# A helical minibinder against NADH dehydrogenase

The target is an NADH dehydrogenase from an unclassified Nitrospirota bacterium, possibly just one domain of the protein. The site combines a stretch of strands with a neighboring loop and helix.

Target sequence: MNDTLDKIVADYRDNGGNVISLLQETQEAFGYIPREAVDYFSAQLGIAPSRFYGVATFYSQFRLNPTGKNKIIACCGTACHVRGAERILSGIKRELSLAEEEETTQDKEFTVEKVACLGFCSFAPVVLINGEVHGKTNADPILKEIRKLKNK

The starting binder, 70 residues long: HRRLLREAREIAREADRIFNDEEKKEFAKSAIKMQKAAQKVESKRSYKRFLRRKNEMDEVFERILERKAA

Co-folded model of the target and the binder:
């Protein structure tokens, strides 16, 4: 972690002090803006943490909460009228003990996201697990994969 | 960016019609990344990211077509 943060601090100093760019590099490296990173930048650069959080909360691209180690993206939406896809998403959230509005598990092992369907209907429902595409799927195979990841 | 999304839907519909399952898996990854970027368009920067993802999806579509023709 600190080696990466040191590089980001160096880039900030070399580029004339652009907090937006610093936060972008941080999110690219970690998937979100860790509290530890903000504290480190504050100490190294003498900038109040509130300035970093002010910028991070103003721009919607920045994520202040950790993303899960395993990333699940469910392609489901009403445009394709794929009821199985909604059932899959509900099953995933139930398996991971996530409320409807929650995306990341408390232990930071999983993040679940939903995307609108593009009309790729004969391949639907589609679920990405860590970048691997599962097309024409249903809840049982997806839950089996999730349970395997829980045991790793 | 609505026009580009309409074009993306047309490309996805054609891919759905003519690609086999392995080709669909290859295309779907880029299509989902494009759709995720489209849902997050709020600024000039996020619009540029969407454009980049759309172009990548188009390139994957064309690459698969070229492979099928070979």
């Amino acid at each position: 972690m600190n080696d990466t943060l040191d590089k980001i601090v160096a880039d900030y100093r070399d580029n004339g002090g652009n907090v937006i760019s610093l936060l972008q590099e941080t999110q690219e490296a970690f998937g979100y803006i860790p509290r530890e990173a903000v504290d480190y930048f504050s100490a190294q650069l003498g900038i109040a943490p509130s300035r970093f959080y002010g910028v991070a909360t103003f721009y919607s691209q920045f994520r202040l909460n950790p993303t899960g180690k395993n990333k699940i993206i469910a392609c489901c939406g009403t445009a394709c009228h794929v009821r199985g896809a909604e059932r899959i998403l509900s099953g995933i959230k139930r398996e991971l003990s996530l409320a409807e509005e929650e995306e990341t598990t408390q232990d930071k092992e999983f993040t679940v996201e939903k995307v609108a369907c593009l009309g790729f209907c004969s391949f639907a429902p589609v679920v990405l697990i860590n970048g691997e595409v599962h097309g024409k799927t249903n809840a049982d195979p997806i839950l089996k994969e999730i349970r395997k990841l829980k045991n790793k | 960016h609505r026009r580009l999304l309409r074009e993306a839907r047309e490309i996805a519909r054609e891919a759905d019609r003519i690609f086999n399952d392995e080709e669909k898996k290859e295309f779907a990854k880029s299509a989902i990344k494009m759709q995720k970027a489209a849902q997050k368009v709020e600024s000039k920067r996020s619009y540029k990211r969407f454009l980049r993802r759309k172009n990548e999806m188009d390139e994957v579509f064309e690459r698969i077509l070229e492979r099928k023709a070979a």

Nothing here has been measured: every structure and every outcome is computed. Each candidate is made from the running best and compared with it, and substitutions always refer to the binder.

## The aromatic patch

What does p.Phe27Thr do?

Result: It is predicted to be damaging. Binder Phe27, on helix 2, rests against target Phe120, whereas the candidate has no reliable placement. Threonine probably cannot replace the ring's broad nonpolar surface.

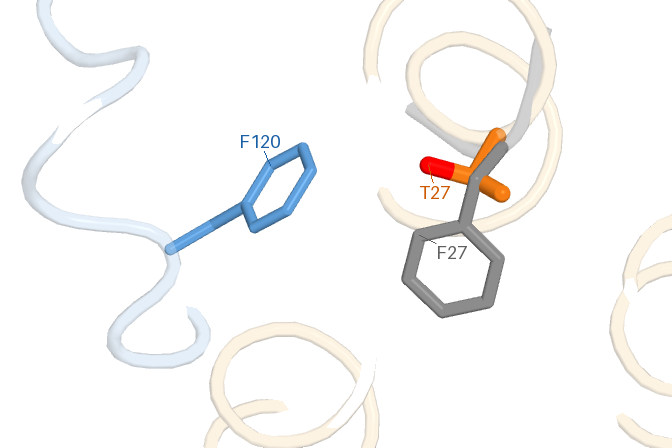
The site of p.Phe27Thr beside target Phe120, with the old side chain gray, the new one orange and target residues blue. Only one of the repeated predictions is pictured each time, with dashes for its possible hydrogen bonds; some don't hold up in repeat predictions, and the text doesn't count them.

How does p.Lys24Met fare?

Result: The calculation favors it, and it becomes the running best. This helix 2 position gives up a hydrogen bond to target Ser122 but still touches Phe120 and Phe123. An uncharged, flexible chain plausibly suits those rings better. On helix 1, binder Ala12 now meets target Leu118, and binder Asp16 gains hydrogen bonds to the backbone of target Cys121 and Phe123.

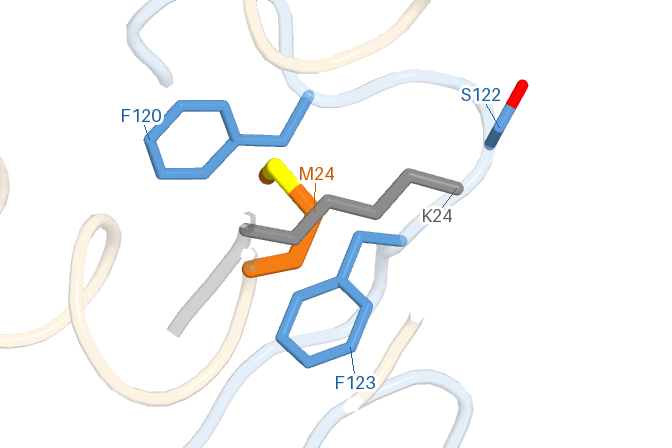
p.Lys24Met with target Phe120, Ser122 and Phe123.

What follows from combining p.Ala12Met, p.Asp16Glu, p.Gln35Lys and p.Gln39Phe?

Result: The set is strongly disfavored, and no dependable complex emerges. All the original residues touch the target, with Asp16 hydrogen-bonding around target Ser122 and Gln39 to the backbone of target Ala116. Such bonds need precise geometry, though no single substitution can be blamed.

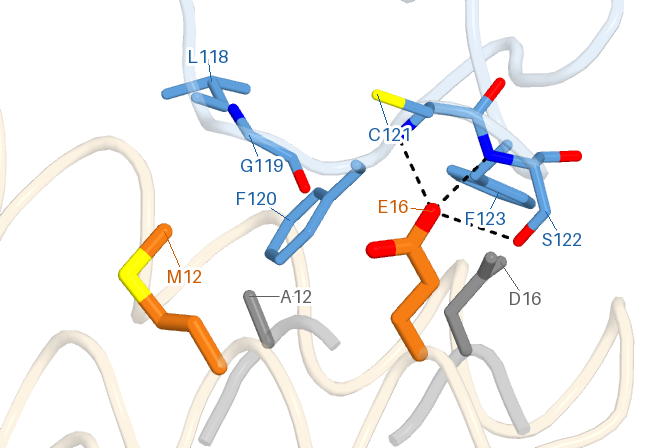
p.Asp16Glu and p.Ala12Met beside target Leu118 through Phe123.

## The polar edges and the aromatic patch

What happens when p.Lys36Glu reverses a charge on helix 2?

Result: It is predicted to be tolerated, with no real gain, so the running best stands. A salt bridge to target Glu113 is traded for one to target Lys71, leaving the new carboxylate near Glu113. Binder Gln39 also loses its backbone hydrogen bond. With both charges nearby, the target seems to accept either sign.

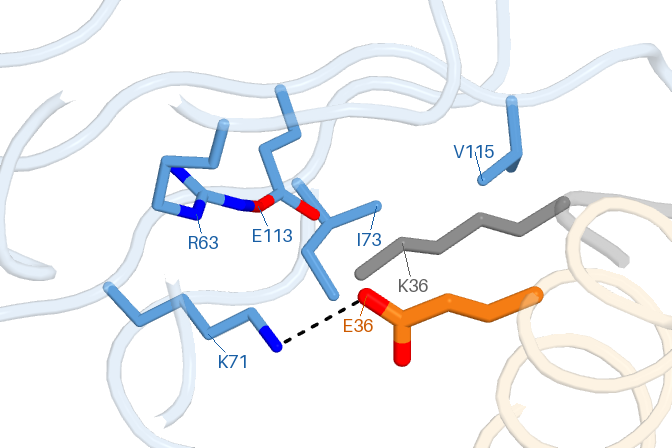
p.Lys36Glu with target Lys71, Ile73, Glu113 and Val115.

And p.Met24Gln together with p.Glu42Asn?

Result: The pair is disfavored by the calculation. Binder Gln24 keeps target Phe123 but loses Phe120. In the binder's loop, Glu42 hydrogen-bonds to target Ser60 and Gln61, while the shorter asparagine only grazes Gln61. Either change could be responsible.

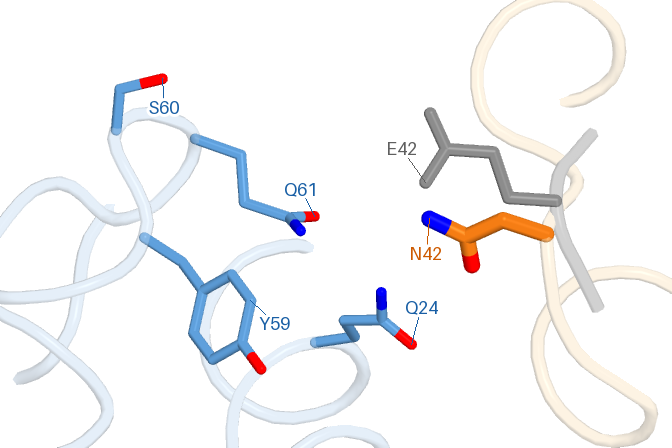
p.Glu42Asn near target Tyr59, Ser60 and Gln61.

What is the effect of p.Gln39Arg?

Result: The prediction is that it is damaging. On helix 2, glutamine lies against target Val115 and hydrogen-bonds to the Ala116 backbone; arginine merely brushes target Glu113 and Lys114. Binder Ile32 also loses target Val126. A compact amide apparently fits this strand better than a long cation.

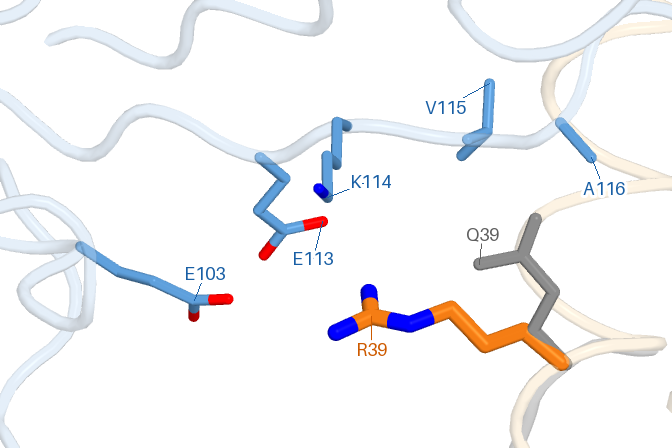
p.Gln39Arg with target Glu113, Lys114, Val115 and Ala116.

What about p.Met24Arg?

Result: The calculation disfavors it. Arginine still reaches target Phe120 and Phe123, but brings its positive charge near target Lys136. Repulsion and the cost of burying a charge are likely reasons, consistent with methionine's advantage over lysine.

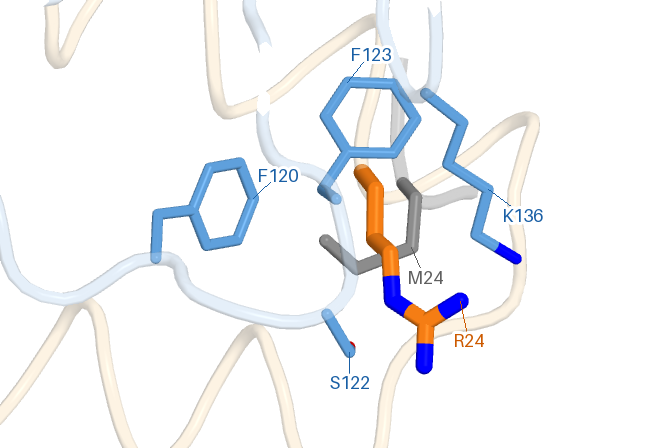
p.Met24Arg with target Phe120, Ser122, Phe123 and Lys136.

How do p.Ala12Leu and p.Glu42Arg behave together?

Result: They are predicted to be damaging. Binder Leu12 touches target Phe120 as well as Leu118, but Arg42 abandons the target's Tyr59–Gln61 segment. Binder Asp16 rearranges around target Ser122, and binder Lys25 loses target Phe123. Extra nonpolar contact does not ensure a better design.

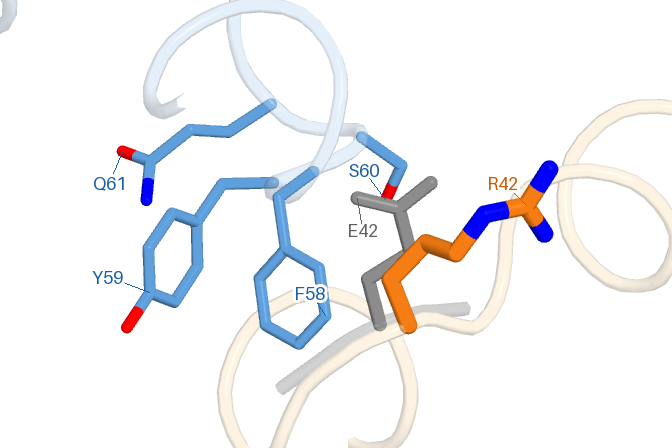
p.Glu42Arg near target Phe58, Tyr59, Ser60 and Gln61.

What comes of p.Arg9Val, p.Arg13Tyr, p.Met24Phe and p.Glu42Tyr?

Result: This candidate is heavily disfavored and cannot be placed with confidence. The original helix 1 arginines only skim target Leu118 and Gly119. A rigid ring replacing Met24 might crowd the target's phenylalanines, but that remains a guess among several changes.

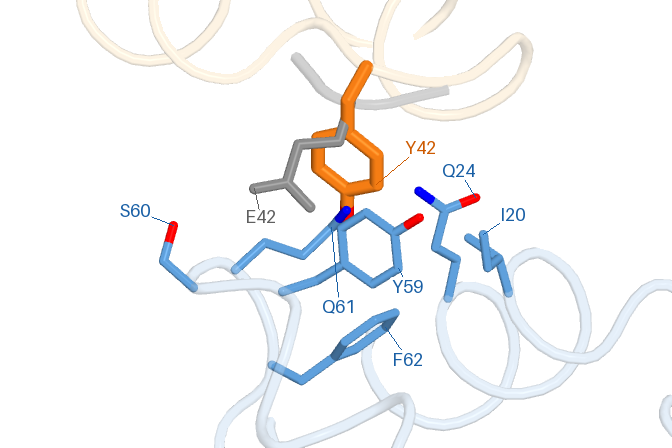
The site of p.Glu42Tyr near target Tyr59, Ser60, Gln61 and Phe62.

## Helix 2 along the strands

Where do p.Ile18Thr, p.Lys33Leu, p.Lys36Glu and p.Glu42Gln lead?

Result: The combination is predicted to be advantageous, and all of it enters the running best. Binder Leu33 reaches target Leu128, where lysine made no lasting contact, and binder Ile32 picks up target Ile73. Glu36 again pairs with target Lys71. Position 18 stays off the interface, and Gln42 lets go of the target, so that loop's contacts appear dispensable. Broader nonpolar packing is an attractive explanation, although Leu33 is never tested alone.

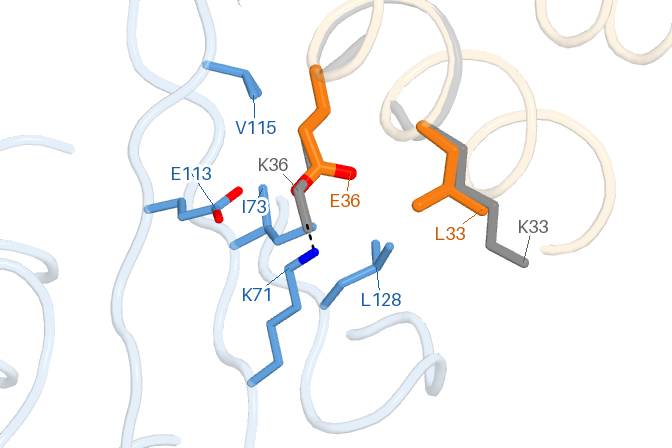
p.Lys36Glu and p.Lys33Leu with target Lys71, Ile73, Glu113, Val115 and Leu128.

What of p.Asp16Gly, p.Ile32Asn, p.Gln39Trp and p.Arg53Trp?

Result: They are predicted to be severely damaging, leaving no trustworthy complex. Binder Ile32 sits among target Ile73, Cys75, Phe120, Val126 and Leu128, an unwelcoming setting for polar asparagine. The side-chain hydrogen bonds of Asp16 and Gln39 are also at stake, while Arg53 on helix 3 has no steady partner. Their separate effects are unknown.

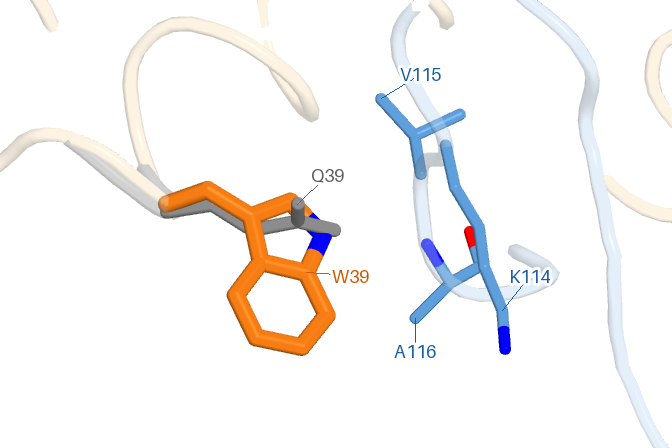
The site of p.Gln39Trp beside target Lys114, Val115 and Ala116.

How does the set p.Arg13Lys, p.Met24Leu, p.Arg45Lys and p.Arg53His perform?

Result: The calculation disfavors it by a wide margin and finds no secure placement. Of the replaced residues, only Met24 makes substantial contact, with target Phe120 and Phe123. The contacts do not explain so large a loss from such mild changes.

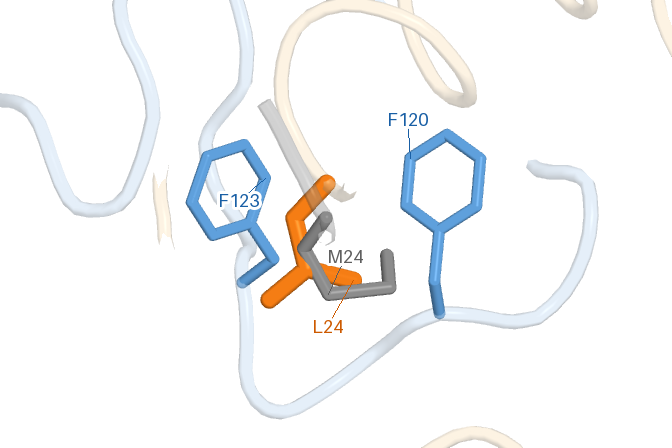
The site of p.Met24Leu beside target Phe120 and Phe123.

What do p.Ala12Glu, p.Ala28Val, p.Lys29Tyr and p.Gln39Leu produce?

Result: A very damaging outcome is predicted, with the binder's position left uncertain. Binder Ala12 faces target Leu118, Ala28 faces Phe120 and Phe123, and Lys29 lies along Gly131 and Val133. Added charge or bulk could disturb these fits, and leucine lacks Gln39's hydrogen-bonding amide.

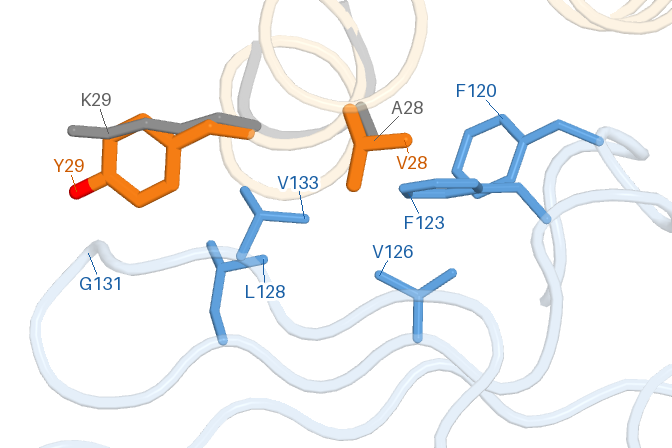
The sites of p.Ala28Val and p.Lys29Tyr near target Phe120, Phe123, Gly131 and Val133.

## The amino terminus and the binding face

What is the outcome of p.Arg2Ser with p.Leu4Pro?

Result: The pair is favored by the calculation and joins the running best. Neither position touches the target steadily, before or after, though binder Asp21 now leans against target Lys136. Serine and proline often suit the start of a helix, but the contacts offer little explanation.

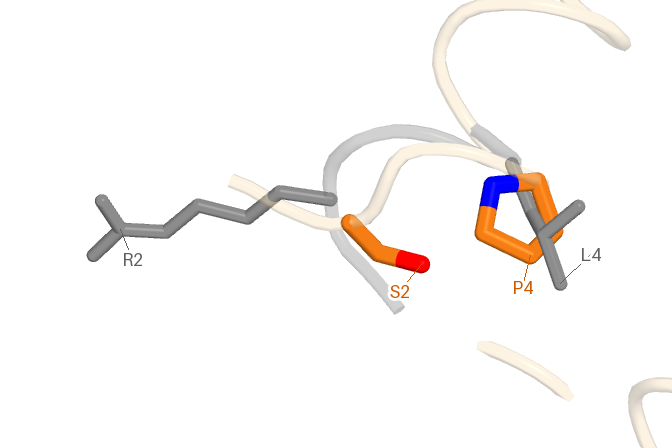
p.Arg2Ser and p.Leu4Pro, with no target residue close enough to draw.

How do p.Ala28Leu, p.Leu33Met, p.Glu36Tyr and p.Gln39Phe compare?

Result: Together they are strongly disfavored. Binder Leu28 extends to target Val126 and Val133, and Tyr36 hydrogen-bonds to target Lys71 and Glu113. However, the salt bridge at position 36 disappears, Met33 scarcely reaches target Leu128, and Phe39 loses the strand altogether. These losses may outweigh the additions.

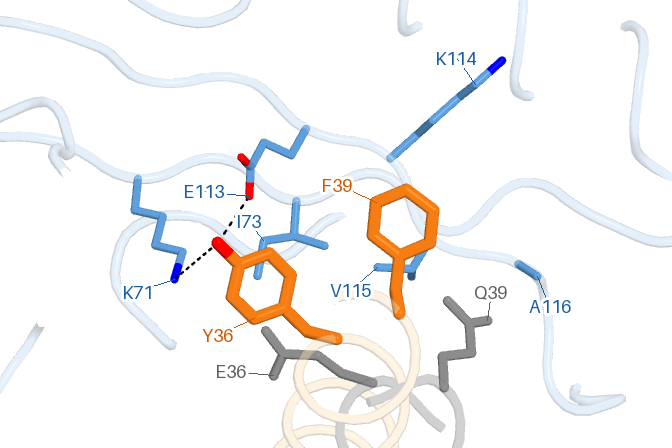
p.Glu36Tyr and p.Gln39Phe with target Lys71, Ile73 and Glu113 through Ala116.

What happens with p.Arg9Lys and p.Met24Leu?

Result: They are predicted to be tolerated, and the running best is unchanged. Position 9 still just brushes target Leu118, while binder Leu24 keeps target Phe123 but loses Phe120. Leucine is thus acceptable here, and is unlikely by itself to explain the earlier heavy loss.

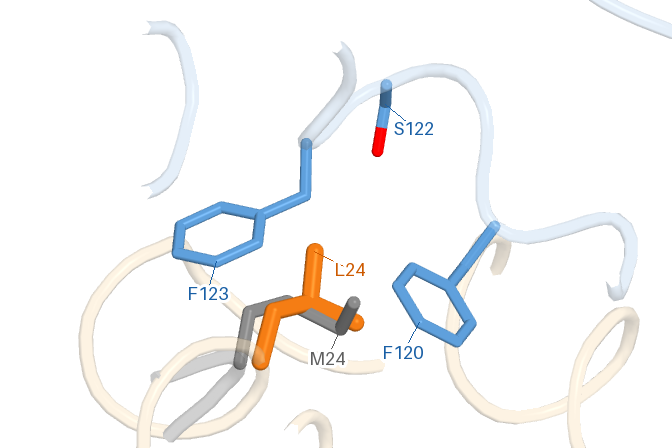
p.Met24Leu with target Phe120, Ser122 and Phe123.

## What the target wants

The overall best carries p.Arg2Ser, p.Leu4Pro, p.Ile18Thr, p.Lys24Met, p.Lys33Leu, p.Lys36Glu and p.Glu42Gln. The calculation favors it greatly over the start and models its interface with confidence.

Final sequence: HSRPLREAREIAREADRTFNDEEMKEFAKSAILMQEAAQKVQSKRSYKRFLRRKNEMDEVFERILERKAA

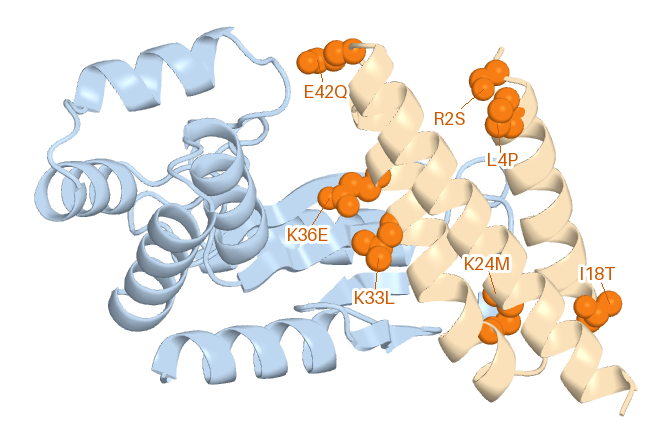
The final complex, with the target pale blue, the binder pale orange and side chains that differ from the start as orange spheres.

The predictions favor a nonpolar face on binder helix 2. Methionine at 24, or perhaps leucine, and a small alanine at 28 meet the target's Phe120–Phe123 patch, while Ile32 and Leu33 cover the strands around target Leu128. Phenylalanine is preferred to threonine at 27.

Polar contacts frame this face. Binder Asp16 hydrogen-bonds to target Ser122, Asp21 pairs with target Lys136, and Gln35 and Gln39 hydrogen-bond to the backbone around target Ala116. Position 36 accepts either charge.

The predictions argue against positive charge at 24 and arginine at 39. Candidates that alter Asp16, enlarge Ala28 or make Ile32 polar also fare poorly, but each replaces Gln39 too, so those warnings are less certain.